# Side-chain choices in a minibinder for RsmD

A loop tryptophan stands out among the arginines and small side chains of the site considered here. It belongs to the target, the 16S rRNA (guanine(966)-N(2))-methyltransferase RsmD from Alphaproteobacteria, which is paired with an 89-residue minibinder. All structures and changes in binding come from computation, not experiment.

Target sequence: MRIIAGKLRGRRLESPAGRAIRPTSDRLRETLFNFLAHRPQQPLAGARVADLFAGTGALGFEALSRGAHSVCFVEHSHAARRLLHANAEQLGVRAQCHVLARDACRLPWAAQAFDLIFIDPPYRRGLAGRALASARASGWIGPKTWVVIERALGDASEAVAWPGVAETRAQGDSELVILHPTGNGWESSL

Starting binder: SELTPLGYTYEELAVLLTEDMEELVNGIRRNIRKKRAMKPGSKERKKVVRMTKQDIRDVMAYISLYKDEVPKVVEKYMKKLRELMKQVR

In silico complex, binder last:
Amino acid sequence: MRIIAGKLRGRRLESPAGRAIRPTSDRLRETLFNFLAHRPQQPLAGARVADLFAGTGALGFEALSRGAHSVCFVEHSHAARRLLHANAEQLGVRAQCHVLARDACRLPWAAQAFDLIFIDPPYRRGLAGRALASARASGWIGPKTWVVIERALGDASEAVAWPGVAETRAQGDSELVILHPTGNGWESSL
Amino acid sequence: SELTPLGYTYEELAVLLTEDMEELVNGIRRNIRKKRAMKPGSKERKKVVRMTKQDIRDVMAYISLYKDEVPKVVEKYMKKLRELMKQVR
């Protein structure tokens, strides 16, 4: 797996040796980051990013390569966290990374909301909605926050509730659900 | 063994969610106390009231997702959250 674009373009990420962890496909990442790059709101530039269910960190490291300020990787698996640390060190970006050993469905309180949150759980386990709700309840989402969810194509068990604008983009056997900041309900918070 | 979708036993999930909910509820209680110290009718107080109500709704939405797995924990905290909502005014 390789970083697609930005200051780390072409750099290789260490992947699991077995078939226990399924990384986000190159094509899906390309579709997502092209969408984000063409937003007038510029959700990546200088962004504080959270990568929930981080795995090897493919989404978070791509975001760093493309101008994000920092990434918080949330990963419950010790094996996956070892890969995250190895990749952050190999890429020379460890100072921009924080690895949180936590269940993304039980997030701790955040003093400051993130600008961009990726939610990429194991497919068909009903985890995306729980992670989104935990992020809302624990202060990870604020008025400017973009949320991107990856799920299996047509998976009704991963339906999510969002008070603002939501878009979907299909790619192969997967789809992206992109939750826009609207500014309405979020603006009233601060 | 029987496991929830998150990979916990139901007993483990009940303990973990109870701990998380106490932390969230205590945060809400702090904001209610903060509101009470503010000048009635002030713009600052109205903002804290609005934020605190939204926090309560977000926490209610969160815990309600566990209704089928830990119904007694959910019922306990929904009751607490409804009572806190009455106190925010």

Each trial makes one mutation in the incumbent, the best-ranked binder up to that point.

## 1. Y66W

Q: Binder Y66, in helix 2, rests against target R130. How does tryptophan fare there?

A: It ranks far worse, and the starting design stays the incumbent. No reliable bound arrangement emerges, so contacts cannot explain the result, though the larger ring may not fit beside R130.

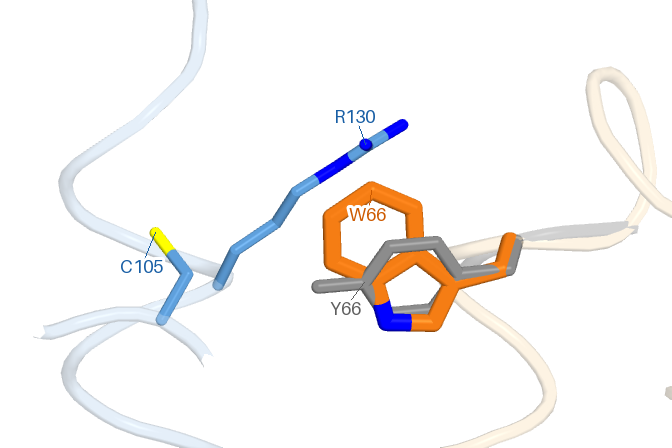
Y66W laid onto the earlier pose, with the old side chain gray, the new one orange, and target C105 and R130 blue. Each close-up shows one of several predicted models, with close polar atoms joined by dashes; the text goes by what most predictions agree on, which may be fewer bonds.

## 2. L6K

Q: L6, in a binder loop, lies against target C105 and L127. What does lysine do in its place?

A: It is predicted to destabilize the complex greatly, so leucine stays. The variant's placement is uncertain. A long, charged side chain probably suits this small nonpolar patch poorly.

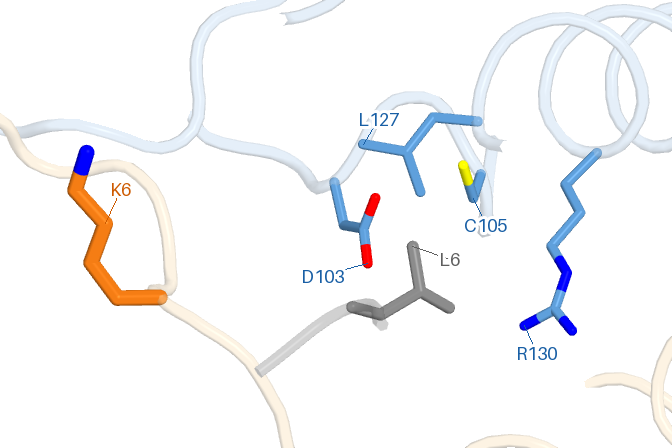
L6K overlaid on the earlier pose, near target D103, C105, L127 and R130.

## 3. P5R

Q: The backbone of binder loop residue P5 hydrogen-bonds to target R125. What happens with arginine here?

A: A much weaker binder is expected, and proline stays. The variant has no dependable pose. Losing proline's rigidity may loosen the loop, or target R125 may repel the added positive charge.

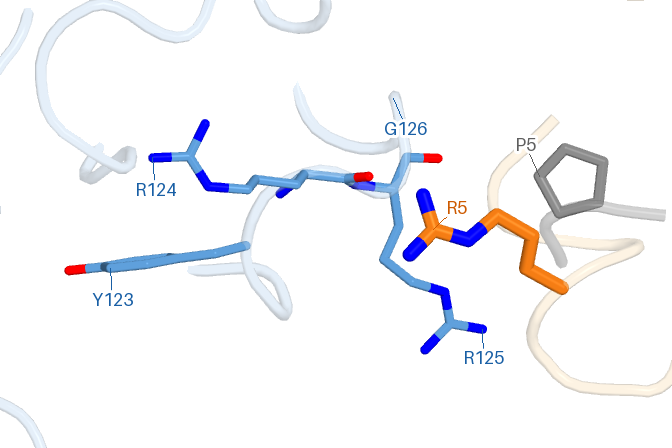
P5R overlaid on the earlier pose, beside target Y123, R124, R125 and G126.

## 4. Q54I

Q: Q54, in binder helix 2, only grazes target R136. How does isoleucine compare?

A: It is computed to be highly unfavorable and is dropped. The binder cannot be placed with confidence, and glutamine's marginal contact does not explain so large an effect.

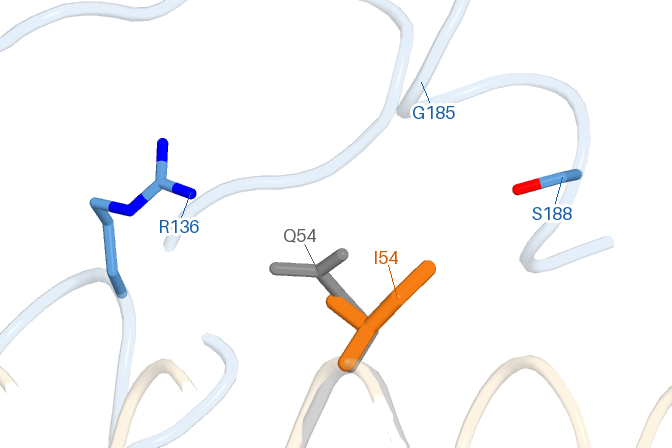
Q54I overlaid on the earlier pose, with target R136, G185 and S188.

## 5. L6E

Q: What if binder L6, the loop residue touching target C105 and L127, becomes glutamate?

A: The variant ranks far worse, leaving the incumbent unchanged. Its bound arrangement is unresolved. Since lysine and glutamate carry opposite charges, their shared length and polarity seem likelier causes than the sign of the charge.

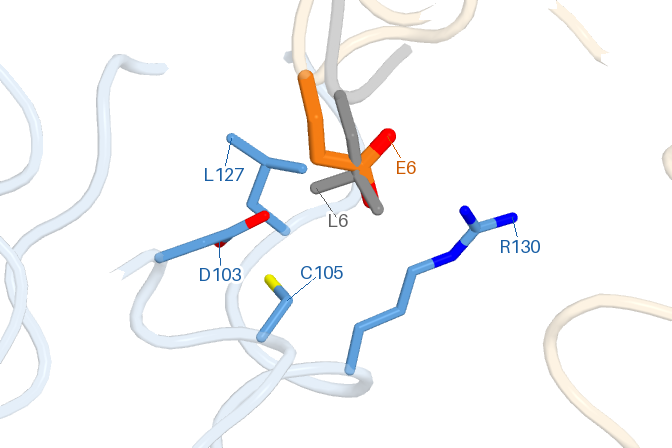
L6E overlaid on the earlier pose, near target D103, C105, L127 and R130.

## 6. M51T

Q: M51, in binder helix 2, leans on target L190. What is the effect of threonine?

A: The ranking is about the same, and methionine stays. The shorter threonine makes no lasting contact with the target, which suggests that touching L190, at the very end of the target chain, contributes little.

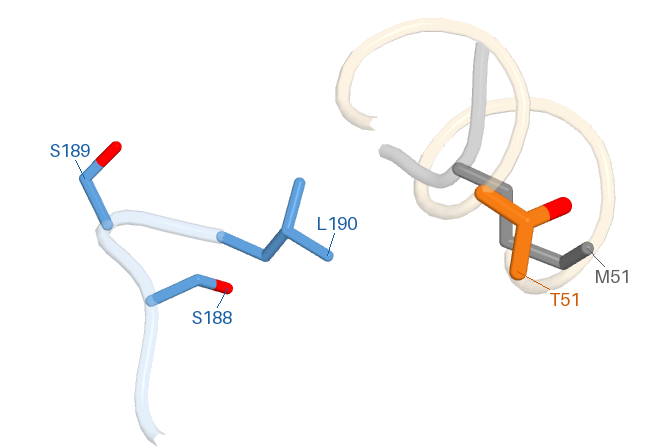
M51T with target S188, S189 and L190.

## 7. L6S

Q: How does serine do in place of binder loop residue L6, which meets target C105 and L127?

A: It is predicted to stabilize the complex, and this variant becomes the incumbent. S6 only brushes target R130, while binder Y8 gains a hydrogen bond to target R106. A small side chain may let the loop settle in a way that leucine, lysine and glutamate do not.

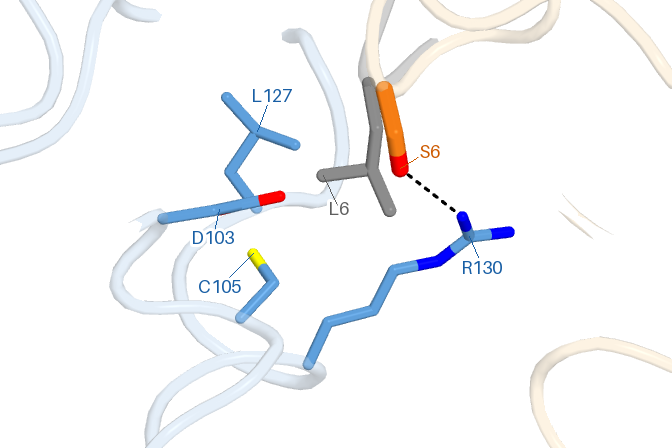
L6S with target D103, C105, L127 and R130.

## 8. D20Y

Q: D20, in binder helix 1, forms salt bridges with target R102 and R106. What follows from a change to tyrosine?

A: The variant is expected to be a far weaker binder, so aspartate stays. No trustworthy pose is found. Tyrosine is neutral and bulky, so it presumably gives up the charge pairing and may crowd the arginines as well.

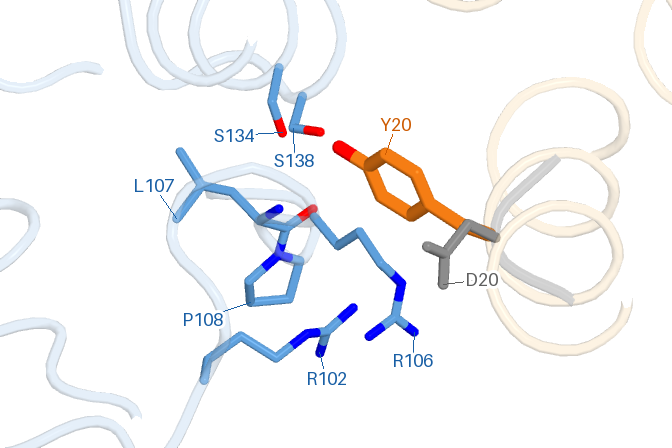
D20Y overlaid on the earlier pose, with target residues including R102, R106 and P108.

## 9. L16D

Q: L16, in binder helix 1, lies against target R106. How does aspartate compare?

A: It ranks worse and is not kept. D16 still touches R106 and adds a salt bridge to it. Binder L17 also meets R106, and binder Y66 hydrogen-bonds to the backbone of target C105. These gains do not explain the result. Perhaps the ion pair fails to repay the cost of stripping water from aspartate and losing leucine's nonpolar surface.

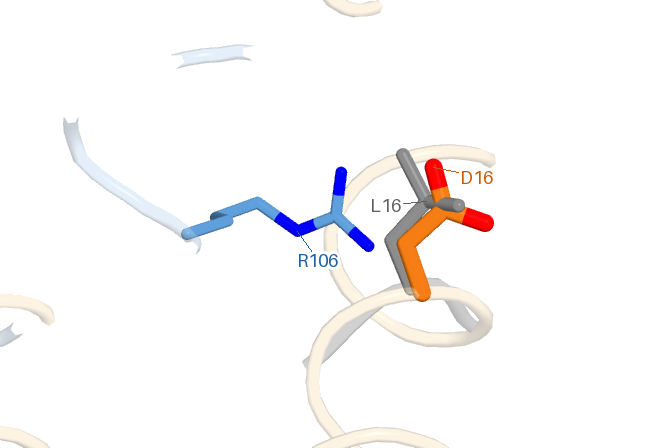
L16D beside target R106.

## 10. Y62E

Q: Y62, in binder helix 2, covers target A133, S134 and A137 and hydrogen-bonds to the backbone of target C105. What does glutamate do here?

A: It is computed to be strongly unfavorable, and tyrosine stays. The variant's position on the target is uncertain. The small side chains of this target helix probably call for nonpolar cover, which a carboxylate cannot supply.

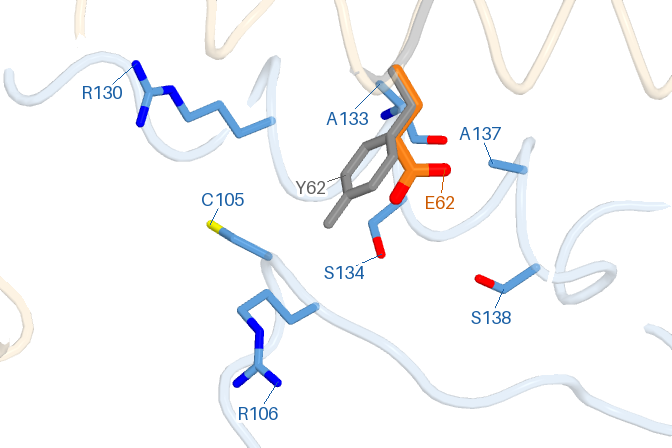
Y62E overlaid on the earlier pose, with target residues including C105, A133, S134 and A137.

## 11. D55R

Q: D55, in binder helix 2, has no consistent contact with the target. How does arginine fare?

A: It ranks better and joins L6S in the incumbent. R55 lies against target W109, and binder D20 now also packs against target R106. Arginine's reach and flat, charged tip suit an aromatic ring, so a cation–π interaction may contribute. That could explain why an arginine-rich site accepts a positive charge at this spot.

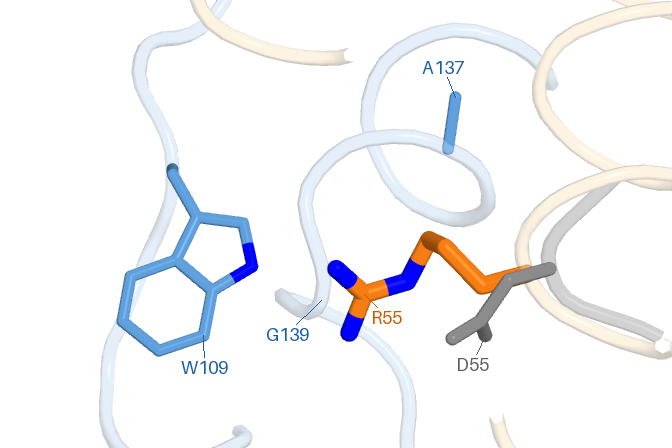
D55R with target W109, A137 and G139.

## 12. E69K

Q: E69, in binder helix 2, makes a salt bridge with target R130. What happens when it becomes lysine?

A: The mutation is predicted to destabilize the complex severely, so glutamate stays. K69 finds no steady partner, binder Y66 loses its contact with R130, and binder R55 moves from target W109 to A137. Turning attraction into repulsion probably unsettles helix 2 well beyond the mutated position.

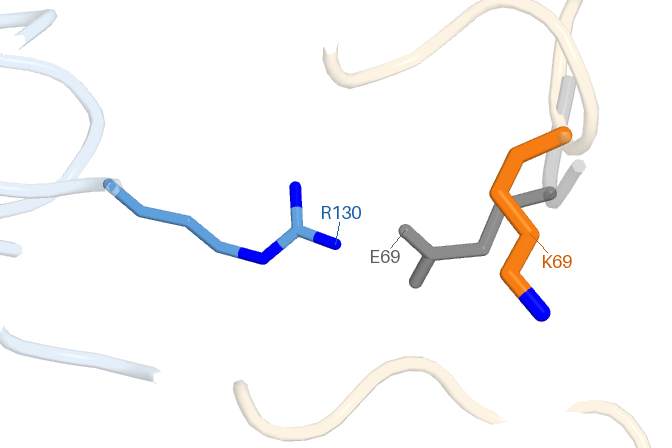
E69K beside target R130.

## 13. Y62L

Q: Binder Y62 sits over target A133, S134 and A137, with a hydrogen bond to the target's C105 backbone. How does leucine compare at this helix 2 position?

A: It is computed to be roughly neutral, and the incumbent keeps tyrosine. L62 loses the hydrogen bond but covers the same helical patch, and binder D58 gains contact with target A137. Taken with Y62E, this suggests that nonpolar packing matters more here than the hydroxyl.

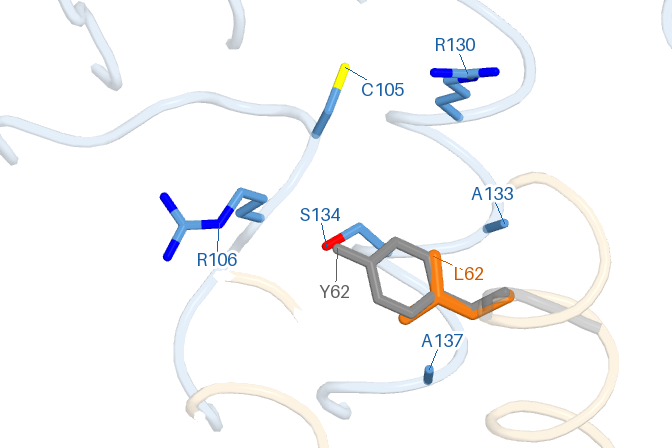
Y62L with target residues including C105, A133, S134 and A137.

## 14. N31L

Q: N31, in binder helix 1, makes no lasting target contact. What is the effect of leucine?

A: A stronger binder is expected, and N31L is carried forward with L6S and D55R. L31 rests on target W109, and binder R55 adds contact with target A137. Leucine likely shields the tryptophan ring from water better than a polar amide can.

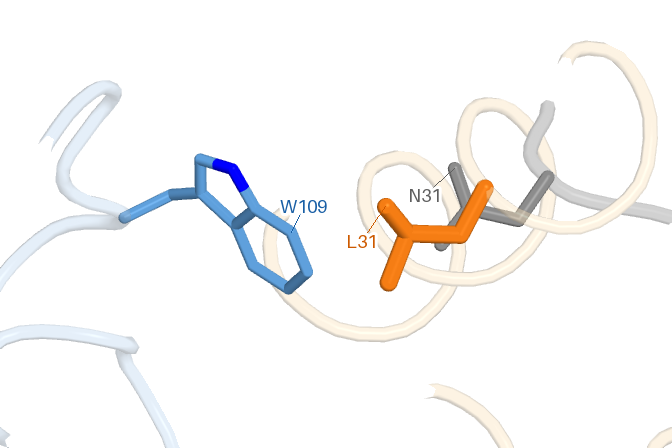
N31L beside target W109.

## 15. L24R

Q: In the incumbent, L24 of helix 1 nestles against target W109, A137 and S138. What does arginine do there?

A: It ranks far worse and is discarded. The binder shifts on the target, and R24 hydrogen-bonds to the backbone of target C97. Binder E23 loses its packing and hydrogen bond with W109, and binder D20 no longer packs against target R106. Leucine's niche seems unable to house a long, charged side chain.

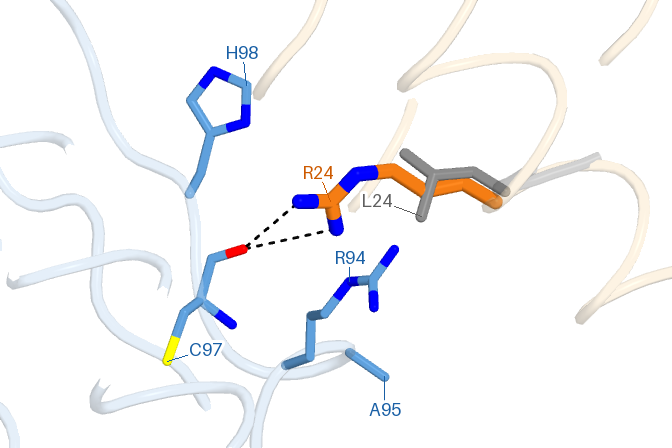
L24R with the old binder laid onto the new pose, near target R94, A95, C97 and H98.

## 16. L31R

Q: L31, in binder helix 1, touches target W109. How does arginine compare?

A: It is computed to be unfavorable, so leucine stays. R31 has no steady hold on the target, and binder E23 loses its contacts with W109, although binder Y8 gains a hydrogen bond to target R106. With both asparagine and arginine ranking below leucine, this position appears to prefer a nonpolar side chain.

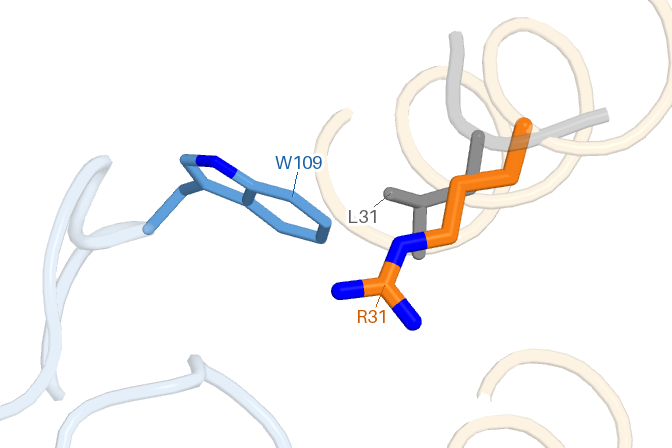
L31R beside target W109.

## 17. S6D

Q: In the incumbent, loop residue S6 hydrogen-bonds to target R130. What happens with aspartate?

A: The ranking is essentially unchanged, and serine stays. D6 forms a salt bridge with R130 but sits near the like charge of target D103. Binder Y8 gains a hydrogen bond to target R106, while the backbone of binder L65 loses its bond to R130. These effects may cancel. Aspartate's contrast with glutamate, though tested in a different incumbent, suggests that short length matters most here.

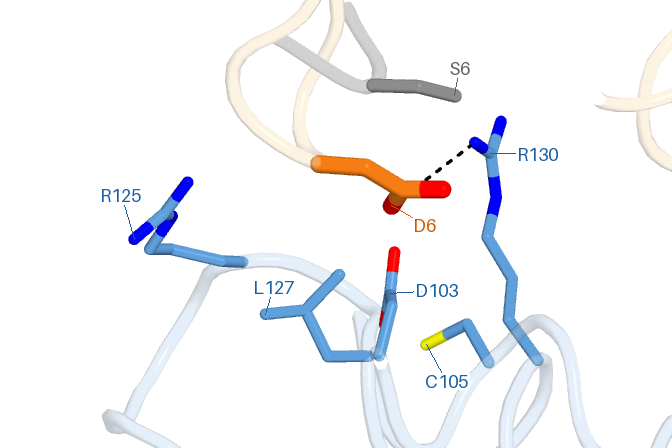
S6D with target D103, C105, R125, L127 and R130.

## 18. L24A

Q: What if L24, in binder helix 1 against target W109, A137 and S138, becomes alanine?

A: The variant is expected to be a weaker binder, and leucine stays. A24 scarcely reaches W109, and binder L31 loses that ring too, though binder Q54 picks up target L190. Alanine probably leaves a gap where arginine was too long and polar, so both size and nonpolar character seem to count.

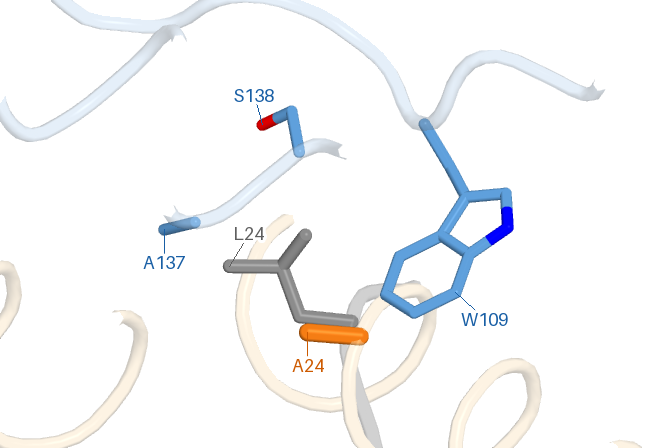
L24A with target W109, A137 and S138.

## What this target wants

The best design overall carries L6S, N31L and D55R. It ranks far better than the start, and its interface is predicted with confidence.

Final binder: SELTPSGYTYEELAVLLTEDMEELVNGIRRLIRKKRAMKPGSKERKKVVRMTKQRIRDVMAYISLYKDEVPKVVEKYMKKLRELMKQVR

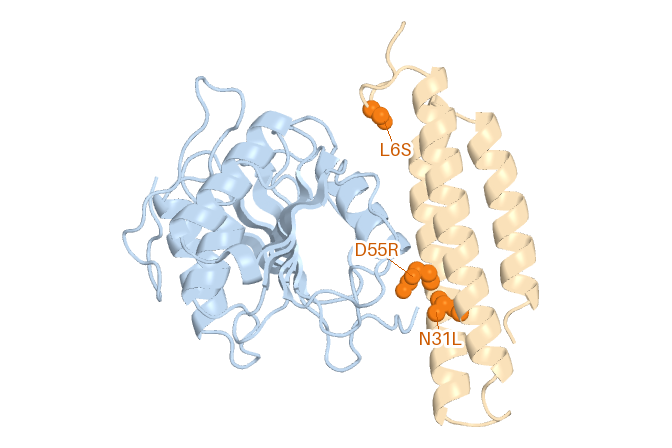
The whole final complex, with the target pale blue, the binder pale orange, and the side chains changed by L6S, N31L and D55R as orange spheres.

The predictions favor a binder that surrounds target W109, with leucines at 24 and 31 and arginine at 55, alongside binder E23 and I28. Over target A133, S134 and A137, they favor a sizeable, largely nonpolar side chain at binder position 62, where tyrosine and leucine rank alike.

For the target's arginines, they favor keeping acidic partners: binder D20 for R102 and R106, and binder E69 for R130. Binder D58 also pairs with target R136, and binder R50 with target E187, though neither is tested by mutation. An added salt bridge is no guarantee, since leucine outranks aspartate at binder position 16. In the binder loop, a short polar residue is favored at 6, next to proline at 5.

The binder changes that the predictions disfavor are long charged side chains at 6, arginine at 5, 24 or 31, alanine at 24, glutamate at 62, isoleucine at 54, tryptophan at 66, and trading the acids at 20 and 69 for tyrosine and lysine, respectively.